# Fitting a minibinder to phosphoenolpyruvate-protein phosphotransferase

Let's begin with the surface our binder covers: an exposed strand edge, neighboring loops and part of a helix. It belongs to phosphoenolpyruvate-protein phosphotransferase from Alcanivoracaceae.

Here is the target sequence: MQERVEAVRQALAVDVCSLYLAFPETDELELVASGGLDPQALGARMTFSQGLTGKVARTGQPVVARHVADHPDYHHVANSGEERFKSYLGIPLRNGDHLIGVLVIQTVIAKSFFHNDIRELHRAGRDVREALLARQGIAGIRTG

And here is our starting design, a helical minibinder of 67 residues: DEAARRAMERIAARLDDEEVKVQYILFRQLYEQVVRPGVGSEEERRRITIKFEVFRAEYEARLAAAQ

Structure prediction before any mutation:
Amino acid sequence: MQERVEAVRQALAVDVCSLYLAFPETDELELVASGGLDPQALGARMTFSQGLTGKVARTGQPVVARHVADHPDYHHVANSGEERFKSYLGIPLRNGDHLIGVLVIQTVIAKSFFHNDIRELHRAGRDVREALLARQGIAGIRTG
Amino acid sequence: DEAARRAMERIAARLDDEEVKVQYILFRQLYEQVVRPGVGSEEERRRITIKFEVFRAEYEARLAAAQ
Repeated sequence: MQERVEAVRQALAVDVCSLYLAFPETDELELVASGGLDPQALGARMTFSQGLTGKVARTGQPVVARHVADHPDYHHVANSGEERFKSYLGIPLRNGDHLIGVLVIQTVIAKSFFHNDIRELHRAGRDVREALLARQGIAGIRTG
Repeated sequence: DEAARRAMERIAARLDDEEVKVQYILFRQLYEQVVRPGVGSEEERRRITIKFEVFRAEYEARLAAAQ
């Protein structure tokens, strides 16, 4: 998964690309892969009530911020170095109506992400989404 | 301005309902963050305003049609 997320970061020429795994039953997210954040941030958990990424999860809609520090829902991942990044685009990754993850890009500069950026993120993140679908299928298989 | 608006209207008309909704939600957010408080460049604010207005109108028209 880490290599796929890094490929998205490079393909879009952004400073950060991060993948959060969604746990809708407990309203939680976990950072499972990131290009551009400190590796110590991996495994960080948050709730759907926290931050811009939580807003993606709870609304099921894209969230954009030209400058995250001005956004009322802003929250950064502790020990990630994420405080350096001004812009944010987060998209939900779904299987039908079920949220399976959130894919995030960020840049150091303040910029407005437009609809083309959303399309490019979905396109570049196709392999990430497919790998999450496979993981959800595995996680859905009962051992008993 | 008018040419850019008409071009964006043609694009919006060809998109499926979900994409129109996504575009509306995106440009609504940027309108609130950039245009309303007057941040960014004048060109950036103008581009966001045109896109917001176009996608709002298209989204509302599709909601009305689906009633």

Nothing here comes from an assay; every structure and every effect on binding is a model's prediction.

The binder's second helix lies across the target's V64, F114, H115 and I118, while its third helix meets the target's R66, S112 and F114. Each variant makes one or more swaps in the best design so far.

## 1. Positions 25, 29 and 44

We swap I to E at position 25, Q to I at position 29 and E to D at position 44. Relative to the starting design, the trio is predicted to disfavor complex formation.

Originally, binder I25 rests against target Q61, binder Q29 hydrogen-bonds to the target backbone, and binder E44 forms a salt bridge with target R66. Isoleucine's side chain cannot hydrogen-bond, and aspartate has less reach than glutamate. Either could matter, but the variant has no reliable placement to inspect. We keep the starting design.

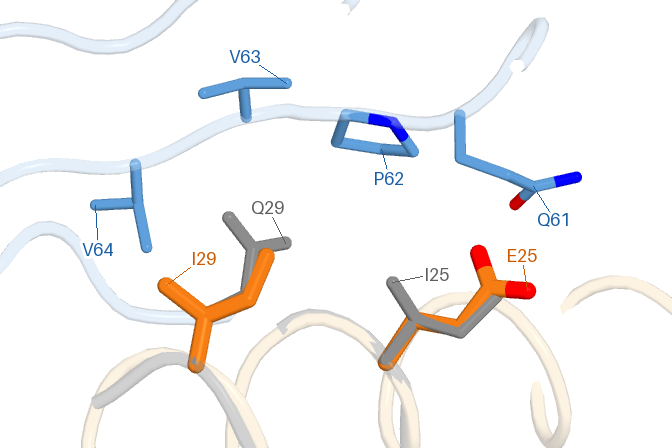
Q to I at position 29 and I to E at position 25 are overlaid on the earlier pose, with old side chains gray, new ones orange and target Q61 through V64 blue. In every panel, a dashed line is a polar contact in that particular model; only those that persist from model to model count as bonds in the text.

## 2. Positions 26, 27 and 29

Now take L to F at position 26, F to N at position 27 and Q to V at position 29. Note that these swaps are expected to weaken the complex.

Binder L26 and F27 both lie against target F114 and H115. The new arrangement is uncertain, but we have enlarged one hydrophobic side chain, made its neighbor polar and removed binder Q29's amide, so the cause could be shared.

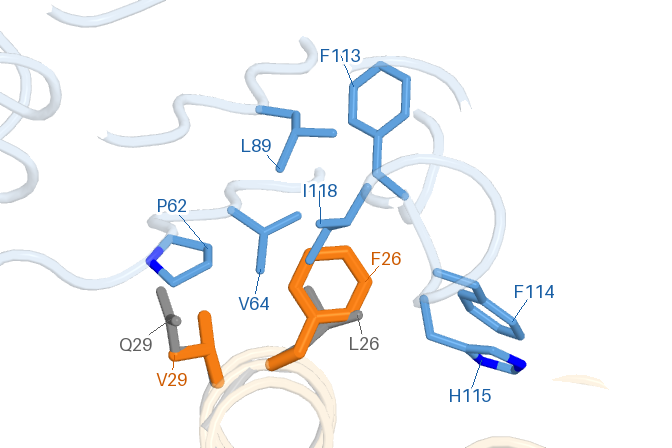
L to F at position 26 and Q to V at position 29 are overlaid on the earlier pose near target V64, F114 and I118.

## 3. Position 26

For L to K at position 26 alone, predicted binding is lower.

The leucine nestles among target V64, F114, H115 and I118. With lysine, the model cannot place the binder convincingly. The likely cost is burying a charge in largely hydrophobic surroundings.

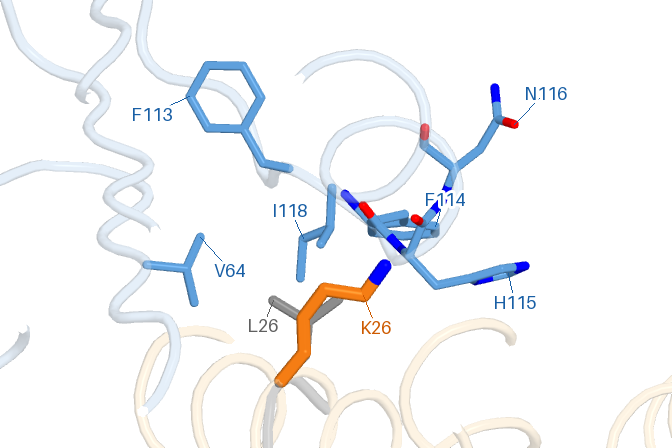
L to K at position 26 is overlaid on the earlier pose among target V64, F114, H115 and I118.

## 4. Positions 26, 33 and 40

Here we swap L to I at position 26, Q to Y at position 33 and G to E at position 40. Against the best design so far, the set seems, in the model, to disfavor binding.

Isoleucine keeps leucine's greasy character but branches earlier. Tyrosine replaces an amide bonded to the backbone of target V64 and R66, and glutamate replaces a loop glycine that only grazes that arginine. Without dependable new contacts, we cannot say which matters.

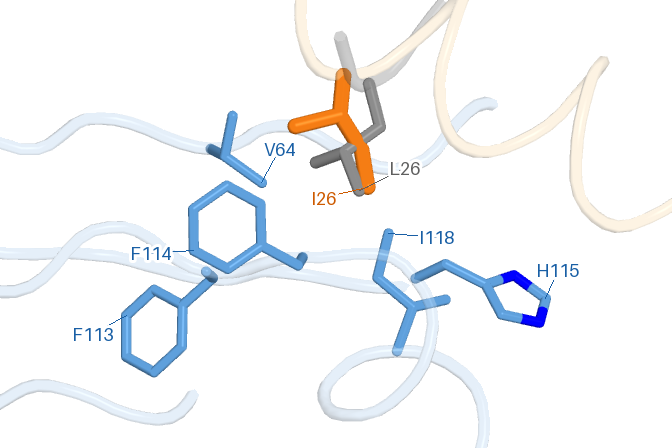
L to I at position 26 appears beside target V64, F114, H115 and I118.

## 5. Position 30

Consider L to V at position 30. This swap is expected to weaken the complex.

From the second helix, binder L30 reaches target V64, S112 and F114. Valine is a carbon shorter and may fill that space poorly, although its position on the target is unresolved.

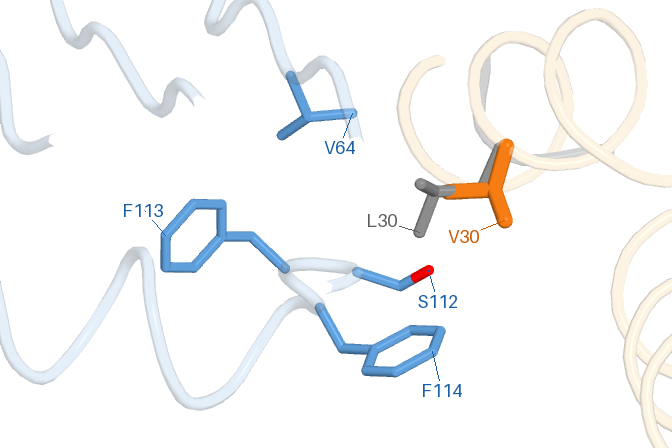
L to V at position 30 appears beside target V64, S112 and F114.

## 6. Position 44

With E to W at position 44, computed binding is lower.

On the third helix, binder E44 pairs with the charge of target R66 and hydrogen-bonds to target S112. Tryptophan brings bulk and no negative charge. No trustworthy pose emerges, but losing those polar partners is a plausible explanation.

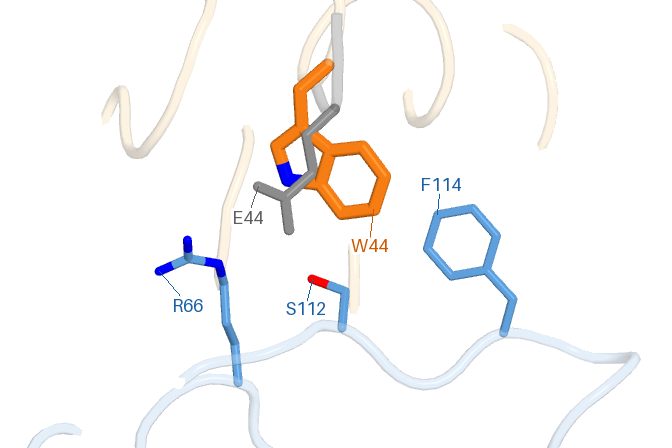
E to W at position 44 is overlaid on the earlier pose near target R66, S112 and F114.

## 7. Positions 30, 33 and 47

Next come L to K at position 30, Q to M at position 33 and R to K at position 47. Compared with the best design so far, they are predicted to disfavor complex formation.

Binder L30 and R47 both contact target F114, while binder Q33 bonds to the target backbone. A charge at hydrophobic position 30 is a reasonable suspect, but the swaps come together and the new geometry is unclear.

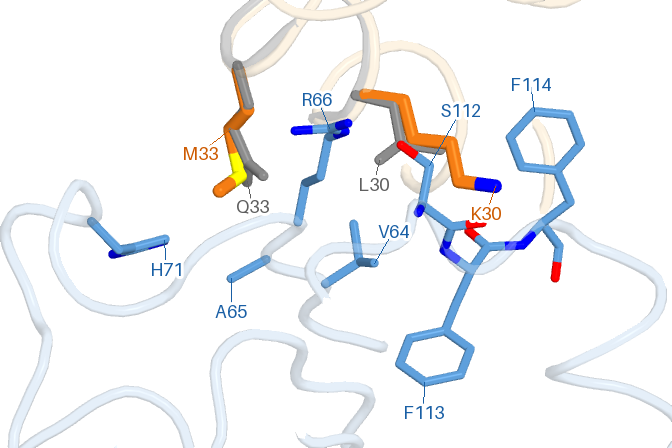
Q to M at position 33 and L to K at position 30 are overlaid on the earlier pose near target V64, R66 and F114.

## 8. Position 25

Take I to K at position 25. Note that we expect a weaker complex.

Binder I25 leans on Q61, in a target loop. Perhaps a compact hydrophobic side chain sits there more comfortably than a flexible, charged one, but the model leaves the new contacts undetermined.

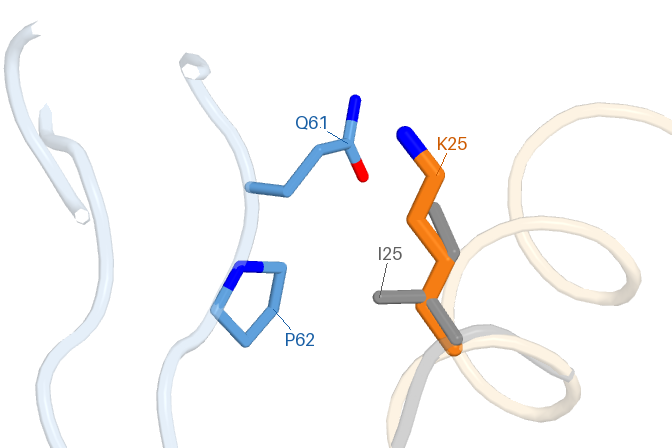
I to K at position 25 is overlaid on the earlier pose beside target Q61 and P62.

## 9. Position 21

For K to L at position 21, modelled binding is lower.

Binder K21, on the second helix, only brushes target Q61, and the variant cannot be positioned with any assurance. The contacts do not explain this result.

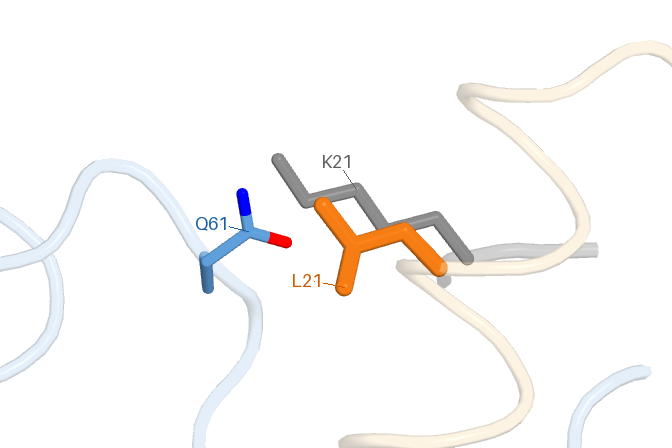
K to L at position 21 appears beside target Q61.

## 10. Positions 29, 40 and 44

We combine Q to V at position 29, G to Q at position 40 and E to N at position 44. Relative to the best design so far, complex formation looks less favorable in the prediction.

Valine cannot reproduce binder Q29's bonds to the target backbone, and neutral asparagine cannot form a salt bridge with target R66. Replacing glycine may also constrain the binder's loop. With the placement in doubt, all remain possible causes.

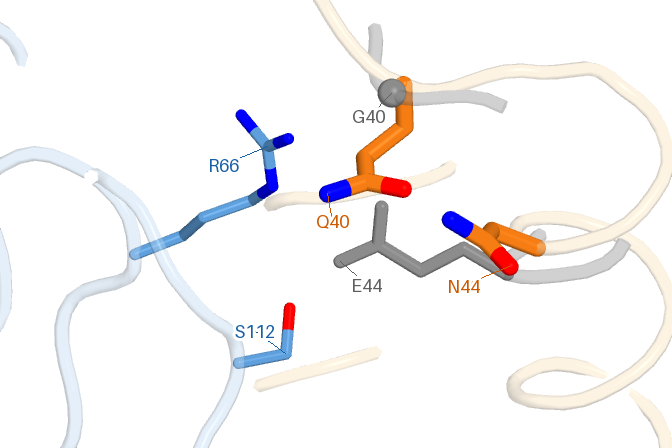
G to Q at position 40 and E to N at position 44 are overlaid on the earlier pose near target R66 and S112.

## 11. Position 29

Now we isolate Q to I at position 29. It is expected to weaken the complex.

The glutamine hydrogen-bonds to the backbone of target P62 and V64. We get no clear view of the isoleucine's contacts, but this result fits the other hydrophobic swaps here: the strand edge appears to want a hydrogen-bonding partner.

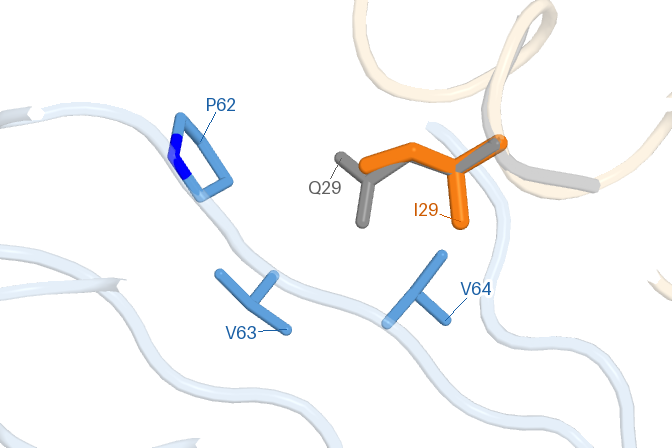
Q to I at position 29 is overlaid on the earlier pose beside target P62, V63 and V64.

## 12. Positions 21, 25 and 30

For K to R at position 21, I to S at position 25 and L to Q at position 30, predicted binding is lower.

Arginine preserves the charge at the rim. The other swaps put polar groups where hydrophobic ones meet target Q61, V64 and F114. That may be the cost, though the binder's placement is unsettled.

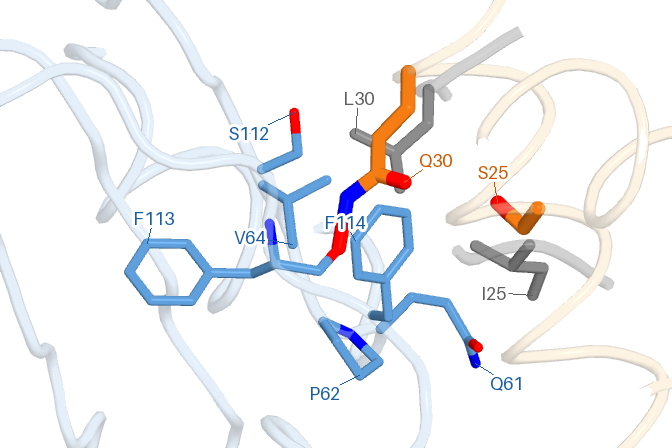
L to Q at position 30 and I to S at position 25 appear near target Q61, V64 and F114.

## 13. Positions 21, 26 and 48

Here are K to H at position 21, L to F at position 26 and I to Y at position 48. Relative to the starting design, still our best so far, they are predicted to disfavor complex formation.

Binder L26 and I48 meet target F114 from different helices. Aromatic replacements might crowd it, but there is no firm pose to confirm that.

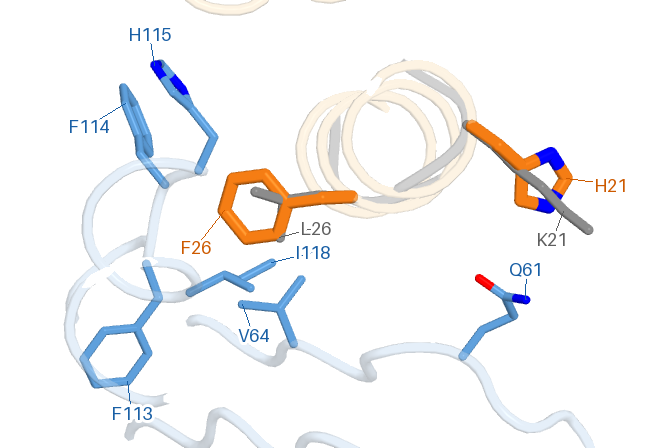
L to F at position 26 and K to H at position 21 are overlaid on the earlier pose near target Q61, V64 and F114.

## 14. Position 28

Consider R to E at position 28. Note that this swap is expected to strengthen the complex greatly.

Neither side chain, on the second helix, makes lasting contact with the target. The changes appear elsewhere: binder M8 now meets target H115, binder E18 meets target H122, and binder D16 forms a salt bridge with target R126. Meanwhile, binder I25 leaves target Q61, and binder L26 leaves target F114 and H115.

Why? A more negative binder may suit this arginine-rich surface, or the swap may alter how the binder's helices sit together. The contacts cannot settle that. We carry E28 forward.

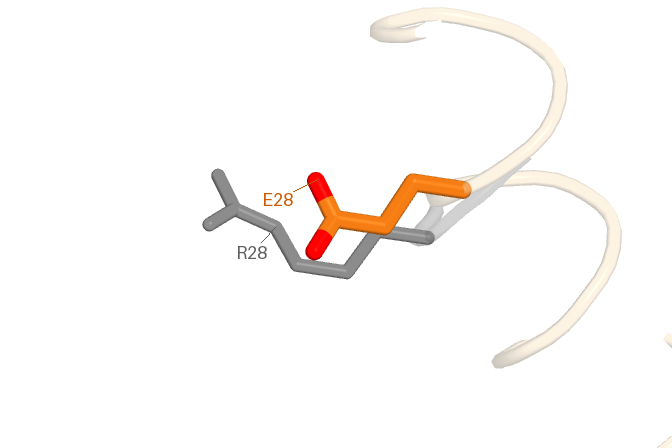
R to E at position 28 is shown with no target residue close enough to draw.

## 15. Position 25

For I to Y at position 25, computed binding is far lower.

In the best design so far, binder I25 rests on target P62. Tyrosine leaves the model unsure where the binder belongs, perhaps because its ring is too large. Taken with the charged and polar swaps here, this suggests a preference for a compact hydrophobic residue. We keep isoleucine.

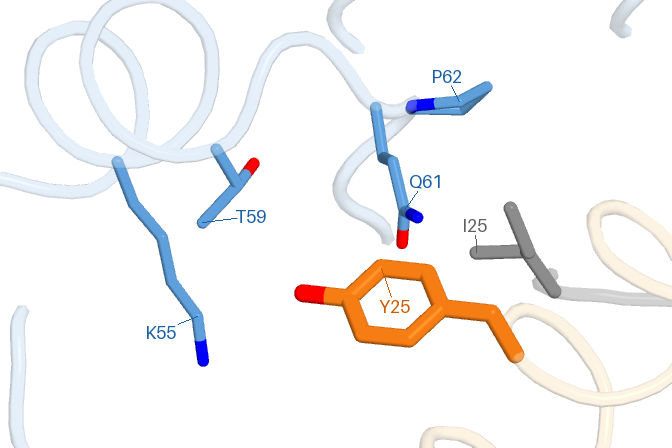
I to Y at position 25 appears beside target K55, T59, Q61 and P62.

## 16. Positions 23, 47 and 51

We swap Q to H at position 23, R to K at position 47 and K to Q at position 51. Relative to the best design so far, the set is predicted to favor complex formation.

Binder Q23 bonds to the backbone of target H115. Histidine also hydrogen-bonds to that residue, keeps contact with target I118 and reaches target R119. At position 51, glutamine trades lysine's simple contact with target H115 for a bond to its backbone. Binder positions 47 and 51 both stay against target F114.

Elsewhere, target S112 gains a backbone bond from binder E44 and contact with binder I48, while losing binder L30. Binder E19 and F55 leave target R119 and H115, respectively. The added hydrogen bonding may explain the gain, but no swap can claim it alone. All three carry forward.

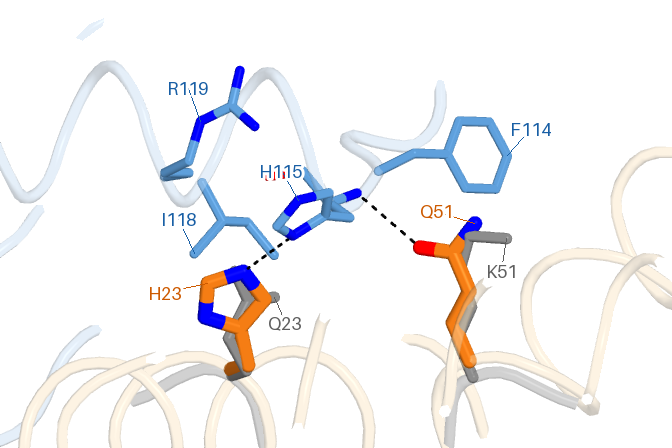
Q to H at position 23 and K to Q at position 51 appear near target F114, H115, I118 and R119.

## 17. Positions 18, 33 and 48

Now take E to D at position 18, Q to M at position 33 and I to L at position 48. These are expected to leave the complex about as strong as before.

Aspartate hydrogen-bonds to target H122, which glutamate simply touches, and leucine keeps isoleucine's contacts with target S112 and F114. Methionine gives up the backbone bonds to target V64 and R66 and lies against target A65 and H71. Gains and losses may cancel, or each may be small. We keep none of these swaps.

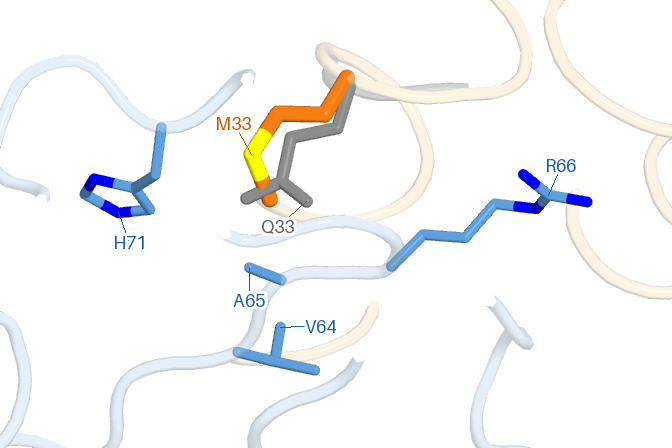
Q to M at position 33 appears beside target V64, A65, R66 and H71.

## 18. Positions 19, 22 and 33

For E to Q at position 19, V to Y at position 22 and Q to V at position 33, predicted binding is much lower.

Binder E19 touches target H122, while binder V22 skims target P62, I118 and H122. Tyrosine could crowd that space, the lost charge could matter, and valine at 33 offers neither glutamine's bonds nor methionine's reach. No credible pose helps us choose, and we set this variant aside.

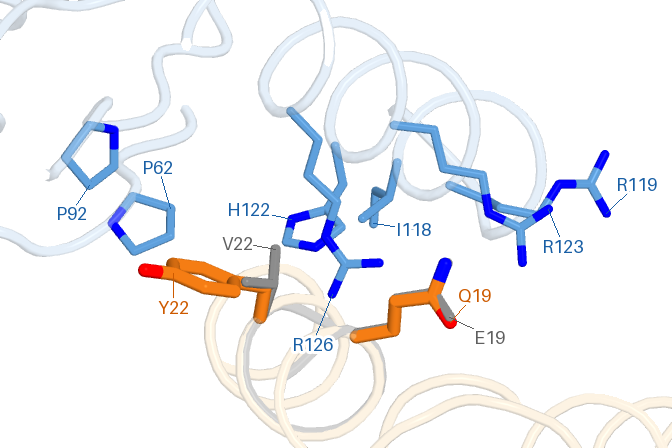
V to Y at position 22 and E to Q at position 19 are overlaid on the earlier pose near target P62, I118 and H122.

## 19. Positions 41, 47 and 51

Here we swap S to T at position 41, K to R at position 47 and Q to F at position 51. Against the best design so far, they seem to disfavor formation of the modelled complex.

Loop position 41 has no persistent target contact either way, and positions 47 and 51 remain against target F114. Phenylalanine, however, loses glutamine's bond to the backbone of target H115. Binder V39 and I48 also leave target R66 and S112, respectively. The lost bond is a plausible contributor, though untested alone. These swaps are dropped.

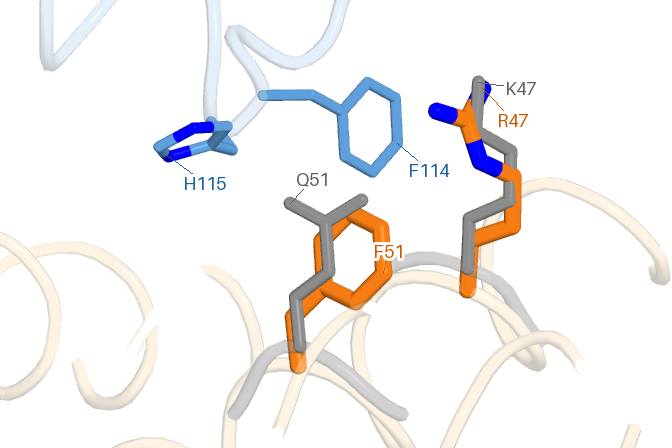
Q to F at position 51 and K to R at position 47 appear beside target F114 and H115.

## What this target wants

The best design overall is variant 16, carrying H23, E28, K47 and Q51, and it is predicted to bind far better than the start.

Here is its sequence: DEAARRAMERIAARLDDEEVKVHYILFEQLYEQVVRPGVGSEEERRKITIQFEVFRAEYEARLAAAQ

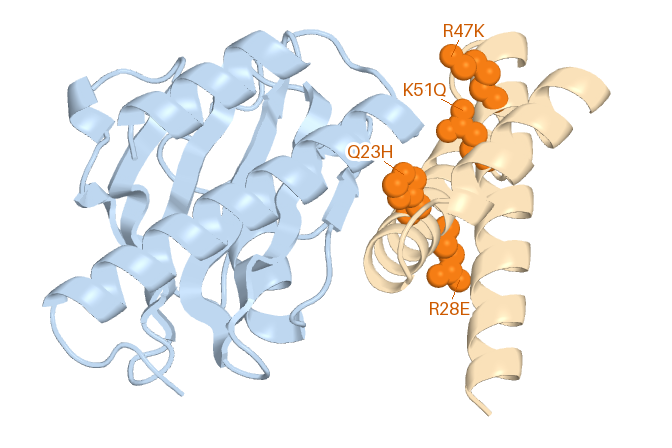
The whole final complex shows the target in pale blue and the binder in pale orange, with side chains that differ from the start as orange spheres.

The predictions favor a hydrophobic center on the binder's second helix: I25 against target P62, L26 and L30 against target V64, and F27 against target F114, H115 and I118. Around it, they favor well-placed polar partners, with binder Q29 bonding to the strand edge and binder E44 engaging target R66 and S112. Binder H23, K47 and Q51 are favored as a set around target F114 and H115. Glutamate is strongly preferred to arginine at position 28, despite having no steady contact of its own.

Positions 18, 33 and 48 show some latitude, at least when changed together. The predictions argue against charge or a large ring at 25, lysine at 26, a shortened side chain at 30, and replacing the amide at 29 or the acid at 44 with a hydrophobic group.